Target, a CULT domain-containing protein from Desulfatirhabdium butyrativorans: MSMVSAADATALRLKGKPERFSDALLDPGIGVRRKRETASRKEPIRCVACREPVTEERYRIVVQDSHVHVFTNPYGIVFEIGCFELAPGCRLVGLHSDEFTWFAGFSWQIAVCCGCEGHLGWRFTSDIRVFWALVLDRLT

Starting binder, a nanobody (VHH): QVQLVESGGGLVQAEGSLRLSCLVSGDLFRYYFVGWYRQAPGKQREFVARITDSGSTTYADSVRGRFTISKDNSKKTLYLQMGSLQPEDTAVYYCRLLGYYAYWGQGTQVTVSS

In silico complex, binder last:
């Protein structure tokens, strides 16, 4: 059973300004990433609480001109997040929501650690893109 | 490096069926959303179907009820079962891994004759 209750899920809801992505701007056709990623960039990024591998350095991405964003949810909790293409060590909880989304055109689901179920961030999904926003002070 | 190779296209009569396959190299196939798109001559590439990492499926309205998307994580293979094919389904069909960036296969031709 998820450790994220209905009250906890409400406290983790997002707040931000909508921004939109155009499909034409975000879908370049050839998507194979062959740029100089090496085996050394497979270093795991782990949950600070339980050391479960959550993601890897090679999965860091830039969304809206930055890897790092600082947002505040409706309860005034400030999150410094990093954007990632994949987060295999996360499990999703709850339903999709677009309420107070920080990234226009994306809905979000709460993401928790597979190892300890602590809150790590959110997965953002649009019609054509998926990425993860992970709270950086909860990763090591 | 991720590579996607489609197969199973060909010529088929209207109302016929085909099964497309997409073999994906790489060790993280199961963590991606994966899907099928198609492009008819002179038209933009359009969405056909998608399956999430948890197995939830989504279909374009034009194919709902006729096409079925599925995957086999152990074989790293995405499938599209196409039934009740019509001439309007004629296109090059592409598989895609859906992350923040798009990863595409080379495409396989499907031609539906009347």
């Amino acid at each position: 059973m998820s450790m994220v209750s209905a009250a906890d899920a409400t406290a983790l809801r997002l707040k931000g300004k909508p921004e939109r992505f155009s499909d034409a701007l975000l879908d370049p056709g050839i998507g194979v990433r062959r740029k100089r990623e090496t085996a050394s960039r497979k270093e795991p990024i782990r949950c600070v609480a339980c050391r479960e591998p959550v993601t890897e350095e090679r999965y860091r991405i830039v969304v809206q001109d930055s890897h790092v964003h600082v947002f505040t949810n409706p309860y005034g909790i400030v999150f410094e997040i990093g954007c990632f293409e994949l987060a295999p060590g996360c499990r999703l909880v709850g339903l999709h929501s677009d309420e107070f989304t920080w990234f226009a055109g994306f809905s979000w689901q709460i993401a928790v650690c597979c190892g300890c179920e602590g809150h790590l961030g959110w997965r953002f999904t649009s019609d054509i893109r998926v990425f993860w926003a992970l709270v950086l002070d909860r990763l090591t | 490096q991720v590579q996607l190779v489609e197969s199973g296209g060909g010529l088929v009569q209207a109302e016929g069926s085909l099964r497309l396959s997409c073999l994906v190299s790489g060790d993280l196939f199961r963590y991606y959303f994966v899907g099928w798109y198609r492009q008819a001559p002179g038209k933009q590439r359009e969405f056909v179907a998608r399956i999430t990492d948890s197995g939830s499926t989504t279909y374009a309205d034009s194919v709902r009820g006729r096409f079925t998307i599925s995957k086999d994580n152990s074989k790293k293979t995405l499938y599209l079962q196409m039934g009740s094919l019509q001439p309007e389904d004629t296109a090059v069909y592409y598989c895609r891994l859906l992350g923040y960036y798009a990863y595409w296969g080379q495409g396989t031709q499907v031609t539906v004759s009347s």

The site on the target included the strand residues R123, V130 and F131 and the neighboring loop at D127 to R129. It also took in the loop residues I61, V63, E85, L86 and P88, and Y59 on a helix. The nanobody met this surface with all three CDRs, and its residues are numbered sequentially along the chain, not by an antibody scheme. Every structure described here, and every gain, loss or tie, was computed rather than measured.

Step 1 was G99D, in CDR3 of the starting design. G99 had made a backbone-to-backbone hydrogen bond with the target's V130. Once this variant was adopted, the binder was predicted to bind far more loosely, and the change was dropped. No reliable bound structure emerged. Position 99 lay near the target's E85, so a second carboxylate was probably repelled there.

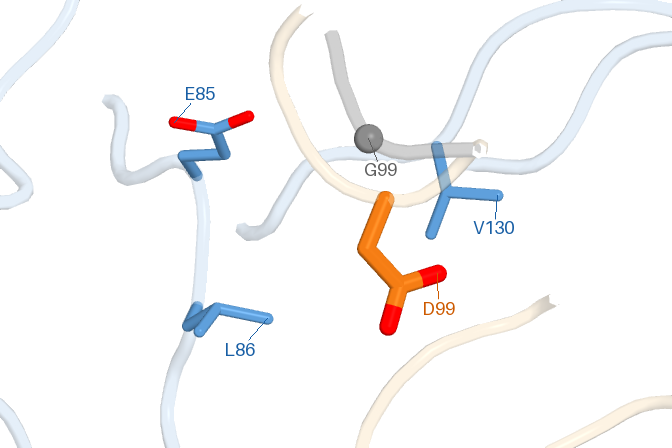
G99D laid onto the earlier design's pose near target E85, L86 and V130, with the old side chain gray, the new one orange and target residues blue. These views use one predicted model apiece and draw its polar contacts as dashes; only those that persist from model to model count as bonds in the text.

Step 2 made the change R96T in CDR3, where the arginine had hydrogen-bonded to the backbone of the target's I128. After R96T, the binder showed a large loss in predicted affinity relative to the running best, still the starting design. The variant could not be placed on the target with confidence. Threonine was presumably too short to reach the backbone that arginine had held.

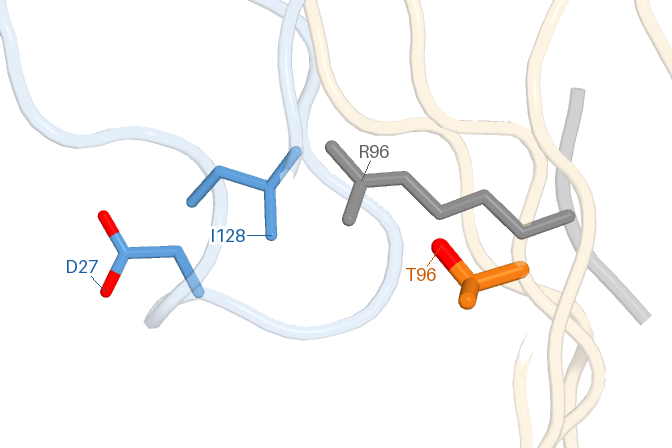
R96T, shown with the target's D27 and I128.

Step 3 tried Y100H, also in CDR3. Y100 had rested against the target's I61, V63, R129 and F131, while its backbone hydrogen-bonded to R129 and to the backbone of V130. With Y100H, the modelled association seemed to deteriorate sharply, and tyrosine stayed. The model gave no dependable binding mode. Histidine's smaller, more polar ring was likely a poor fit for this mostly hydrophobic pocket.

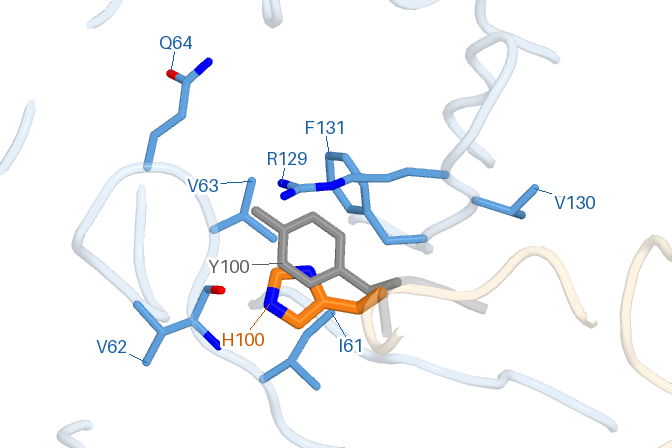
Y100H among the target's I61, V63, R129, V130 and F131.

Step 4 moved to CDR1 with L28M. The leucine had leaned on the target's Y59 and L86. The predicted consequence for complex formation was a gain, and this variant became the running best. M28 touched the same residues, so the contacts alone did not explain the improvement. A longer, unbranched and more flexible side chain may simply have settled better against them.

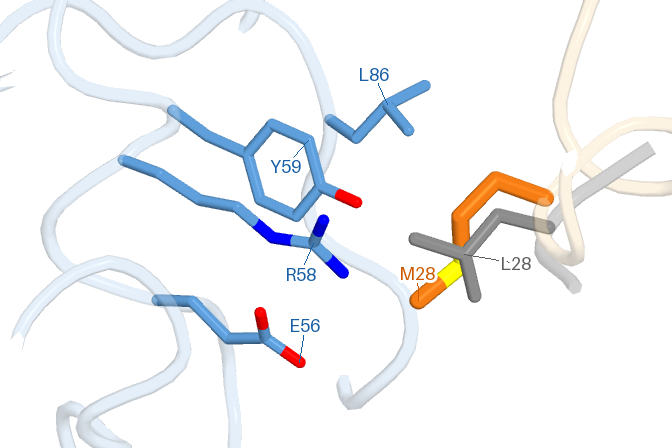
L28M beside the target's E56, R58, Y59 and L86.

Step 5 added L98I in CDR3, where leucine had lain against the target's I128. Introducing L98I raised predicted binding, and the change was carried forward with L28M. I98 only grazed the target's I128, R129 and V130, so closer packing was not the evident cause. Isoleucine branches next to the backbone and favors an extended chain, which may have steadied the stretch of CDR3 that paired with V130.

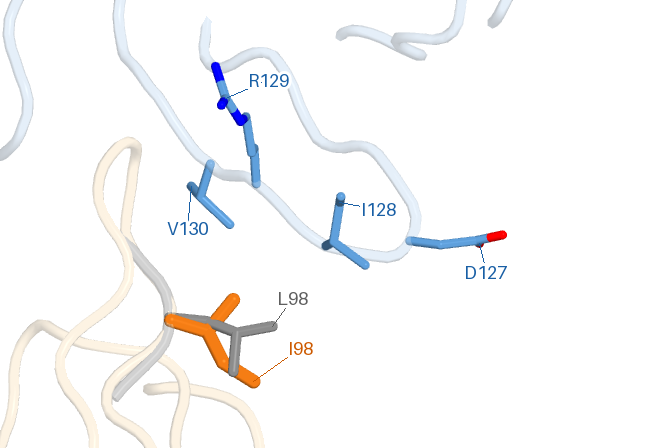
L98I alongside the target segment from D127 to V130.

Step 6 tested Y32L in CDR1. In the running best, Y32 had been in contact with the target's E85 and L86. For Y32L, the computed binding verdict was strongly unfavorable, and the change was discarded. L32 touched L86 but not E85, the binder sat differently on the target, and its M28 came away from L86. The broad tyrosine side chain had probably spanned both target residues and helped to position CDR1.

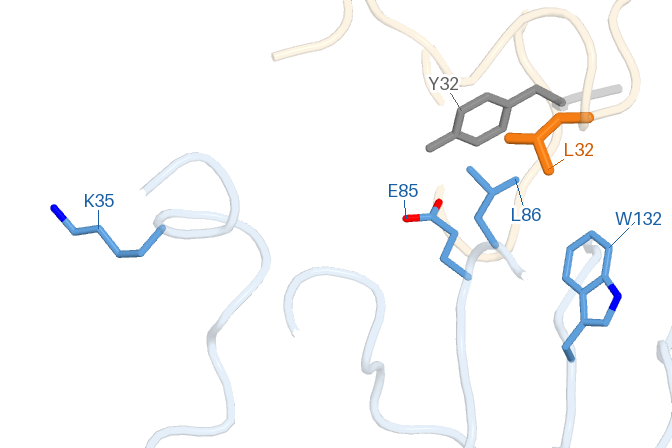
Y32L with the target's K35, E85, L86 and W132.

Step 7 was G99Y, replacing the glycine whose backbone had paired with that of the target's V130. Once the tyrosine was in place, the binder was expected to hold the target much more loosely, so the running best stood. No trustworthy complex was obtained. A bulky ring probably could not be accommodated where the two backbones ran so close together.

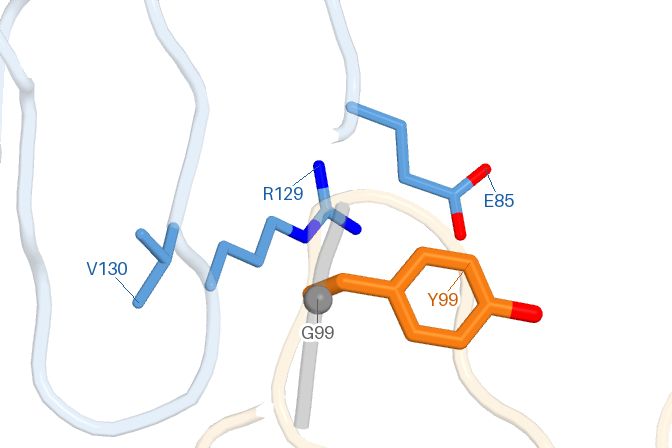
G99Y near the target's E85, R129 and V130.

Step 8 made Y32F, removing only the hydroxyl from the side chain that had lain across the target's E85 and L86. After Y32F, predicted affinity fell below that of the running best, though less steeply than with leucine, and Y32 was retained. F32 kept both contacts, and the binder's F33 picked up the target's T125. The ring thus appeared to supply the packing, while the hydroxyl may have made it a better neighbor for the charged E85.

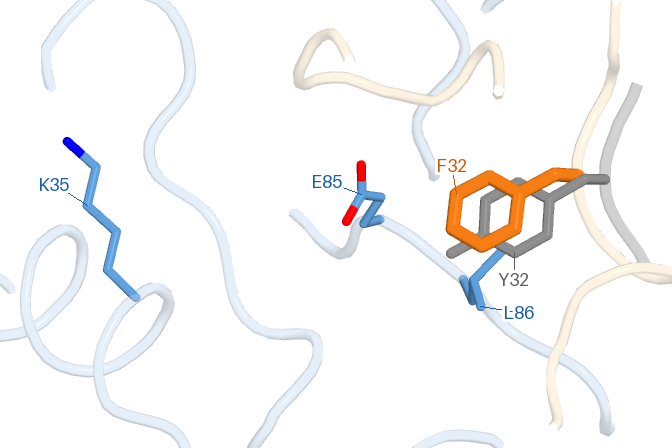
Y32F next to the target's K35, E85 and L86.

Step 9 tried G99S, at the glycine that had met the target's V130 through its backbone. With G99S, the modelled association seemed to improve, and the change joined L28M and L98I in the running best. S99 preserved the V130 bond, and it also touched and hydrogen-bonded to the target's E85. The backbone of the binder's Y100 traded a hydrogen bond with E85 for one with R129. Serine was likely small enough to fit where tyrosine had not, and it offered E85 a hydrogen-bond donor where aspartate had offered a like charge.

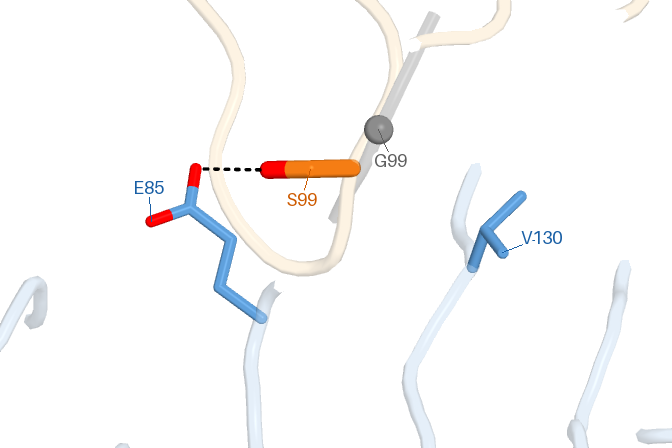
G99S with the target's E85 and V130.

Step 10 turned to CDR2 with R50P. The arginine had hydrogen-bonded to the backbone of the target's D127. The computed effect on complex formation was a loss, and the change was not kept. P50 had no lasting contact with the target, the binder moved on the site, and its Y103 no longer lay against the target's E85. Proline had neither the reach nor the donor groups of arginine, which probably left the D127 loop less well anchored.

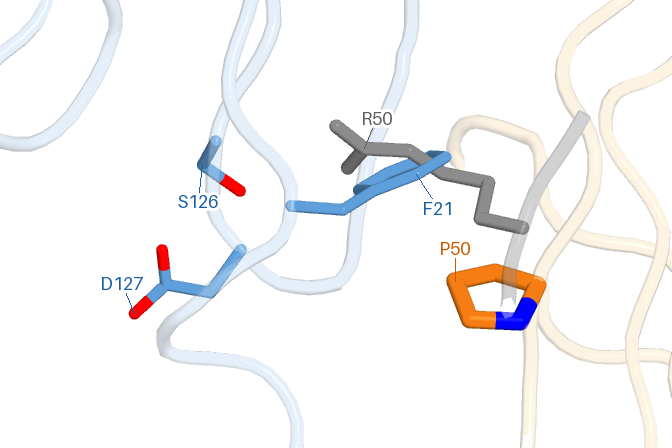
R50P and the target's F21, S126 and D127.

Step 11 was Y100I. By then Y100 had a side-chain hydrogen bond to the target's R129, in addition to its backbone bonds and its packing against I61, V63, R129 and F131. Introducing Y100I greatly lowered predicted binding, and the running best was unchanged. I100 kept the V130 backbone bond and touched the target's V32, I61, F106, R129 and F131, but it lost V63 and the hydrogen bonds to R129. The binder's Y101 gained contacts with the target's R33 and E85. These new contacts apparently could not stand in for a large, flat ring seated in the pocket.

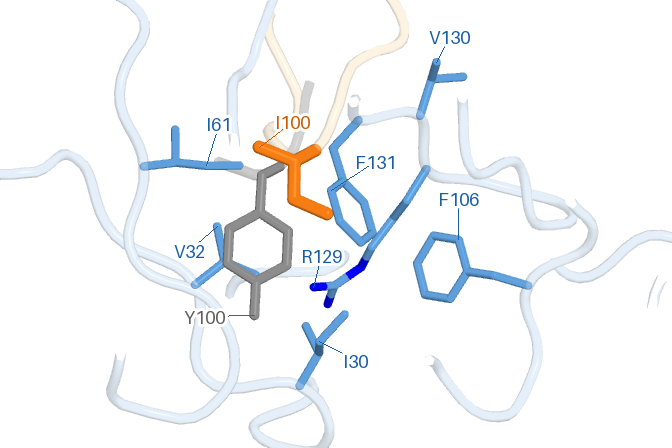
Y100I among the target's V32, I61, F106, R129, V130 and F131.

Step 12 tested Y100L on the same tyrosine, nestled among the target's I61, V63, R129 and F131. Looking at Y100L, the predicted verdict on binding was heavily unfavorable, and it was set aside. The variant found no convincing position on the target. Taken with the isoleucine result, this suggested that hydrophobicity alone was not enough and that the pocket needed size and aromatic shape as well.

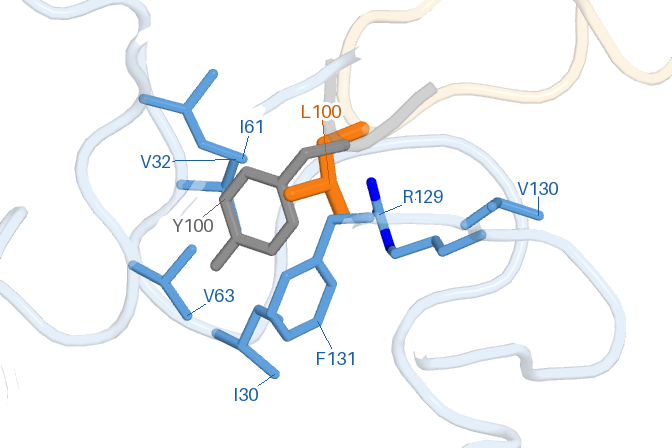
Y100L with the target's I61, V63, R129, V130 and F131.

Step 13 made Y103V at the end of CDR3. Y103 had both touched and hydrogen-bonded to the target's E85. Once valine was adopted, the binder was predicted to bind more loosely, so tyrosine remained. V103 made no persistent contact with the target. Being short and without a hydroxyl, it presumably could neither reach the glutamate nor bond to it.

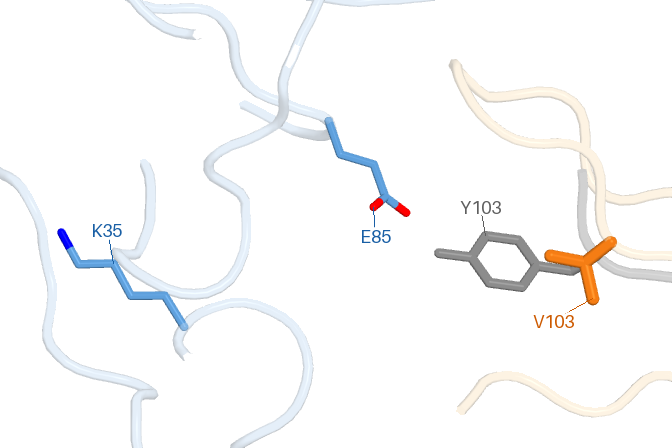
Y103V near the target's K35 and E85.

Step 14 tried Y100W, where tyrosine had packed against the target's I61, V63, R129 and F131 and bonded to R129 and V130. After Y100W, the binder showed rough parity in predicted affinity with the running best, which was left as it was. W100 kept the packing and the backbone bonds, and it exchanged the side-chain bond to R129 for one to the backbone of the target's V62. The binder's Y101 came against the target's E85, while Y103 lost its packing there. Another large aromatic with a hydrogen-bonding group seemed able to do much the same job as tyrosine.

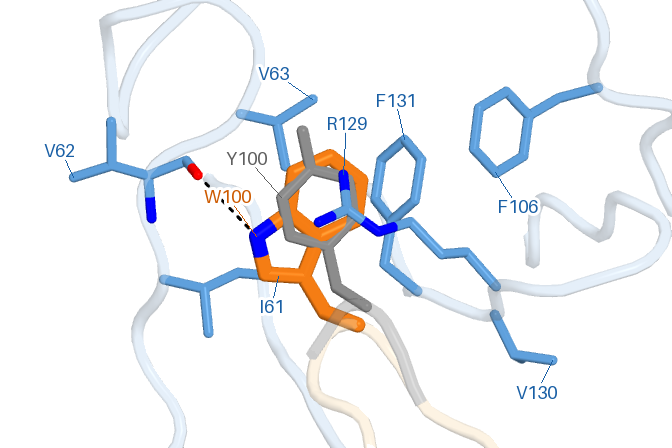
Y100W among the target's I61, V62, V63, F106, R129 and F131.

Step 15 was R96Y, replacing the arginine that had reached the backbone of the target's I128. With R96Y, the computed association seemed to deteriorate badly, and the change was rejected. Y96 had no stable partner on the target. The binder's I98 gained contact with the target's R129, but its Y103 stopped packing against E85. Since neither threonine nor tyrosine had served here, the bond to I128 probably depended on arginine's long, flexible arm and charged tip.

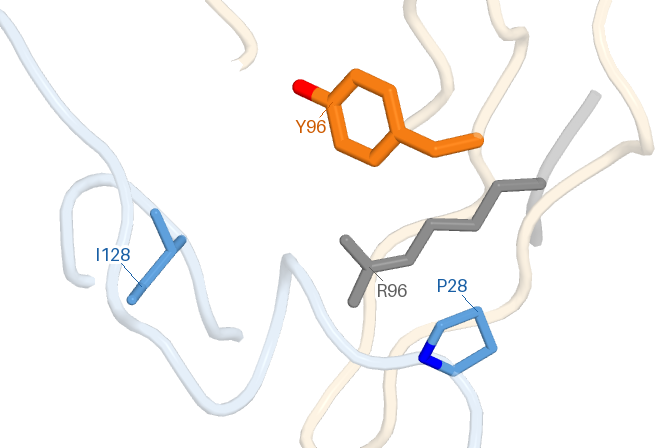
R96Y, shown with the target's P28 and I128.

Step 16 made Y31S in CDR1, where the tyrosine had covered the target's L86 and P88. The predicted result for complex formation was a loss, and Y31 was kept. S31 still touched L86 but not P88, which the binder's M28 contacted instead. Aromatic rings pack well against proline, and a small polar side chain likely left this hydrophobic patch less well buried.

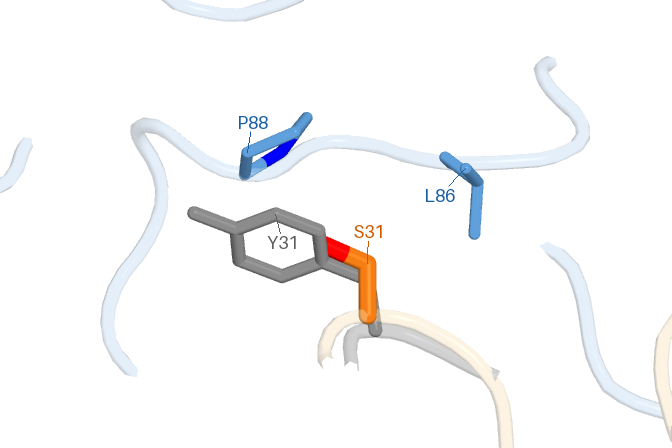
Y31S beside the target's L86 and P88.

Step 17 tested R50G, removing the side chain that had hydrogen-bonded to the backbone of the target's D127. Introducing R50G lowered predicted binding by a wide margin, and the running best stood. G50 did not engage the target. As with proline, the missing arginine bond was the likely cause. The contacts did not show why glycine fared worse, although added backbone flexibility may have contributed.

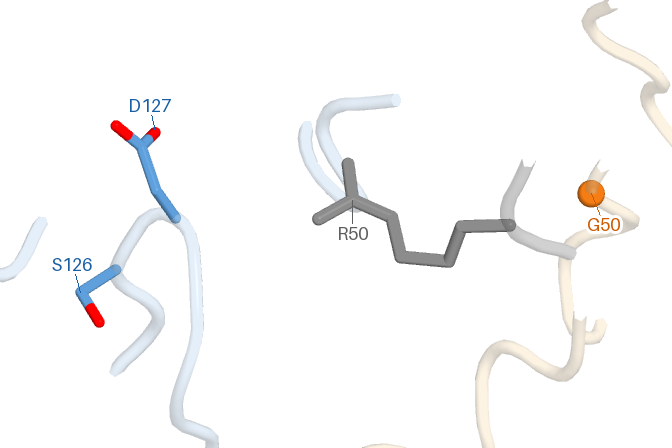
R50G near the target's S126 and D127.

Step 18 was Y100R, at the ring held between the target's I61, V63, R129 and F131. For Y100R, the computed binding verdict was strongly unfavorable, and the change was dropped. No credible bound arrangement was found. Arginine had length but no aromatic ring, and its positive charge was probably ill suited to a hydrophobic pocket bordered by R129.

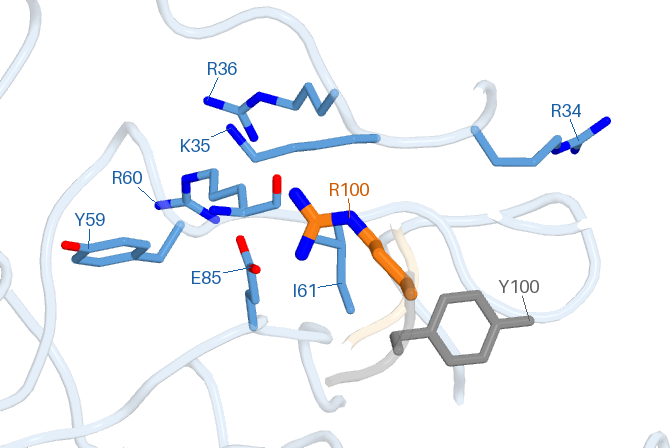
Y100R laid onto the earlier design's pose, with the target's R34, K35, Y59, I61 and E85.

The best design overall was the one from step 9, carrying L28M, L98I and G99S. It was predicted to bind far better than the starting design, and its interface was modelled with confidence.

Final binder: QVQLVESGGGLVQAEGSLRLSCLVSGDMFRYYFVGWYRQAPGKQREFVARITDSGSTTYADSVRGRFTISKDNSKKTLYLQMGSLQPEDTAVYYCRLISYYAYWGQGTQVTVSS

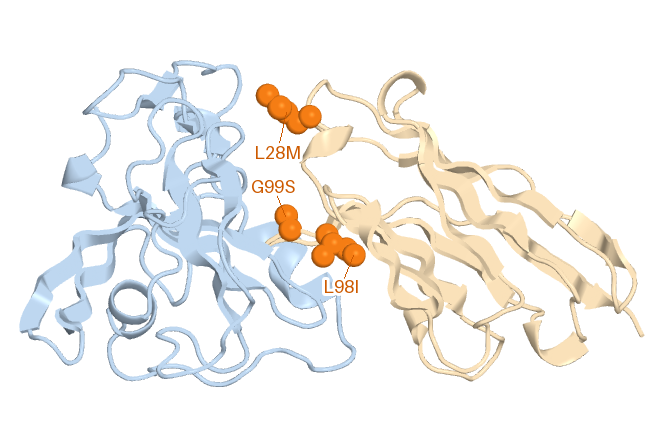
The whole final complex, with the target pale blue, the binder pale orange and the side chains that differ from the start as orange spheres.

For this target, the predictions favored a CDR3 that paired its backbone with the target's V130 through positions 99 and 100. Binder position 100 needed a large aromatic, tyrosine or tryptophan, against the target's I61, V63, R129 and F131, and smaller, aliphatic or positively charged side chains were best avoided. Position 99 suited a small, neutral hydrogen-bond donor, with serine ahead of glycine and both well ahead of an acid or a bulky ring. Arginines at binder positions 50 and 96 were preferred for gripping the target backbone at D127 and I128, and isoleucine did better than leucine at 98.

The target's E85 favored hydroxyl-bearing neighbors, and the binder's Y32, S99 and Y103 all hydrogen-bonded to it in the final model. The adjoining L86 and P88 patch was best covered by methionine at binder position 28 and tyrosines at 31 and 32, and trimming those rings cost predicted affinity. The binder's F33 against the target's R123 and V130, its Y101 against G31, R34 and I61, and its salt bridges from D53 to target R123 and from D27 to target R58 completed the modelled interface, but those positions were never varied, so their preferences remained unknown.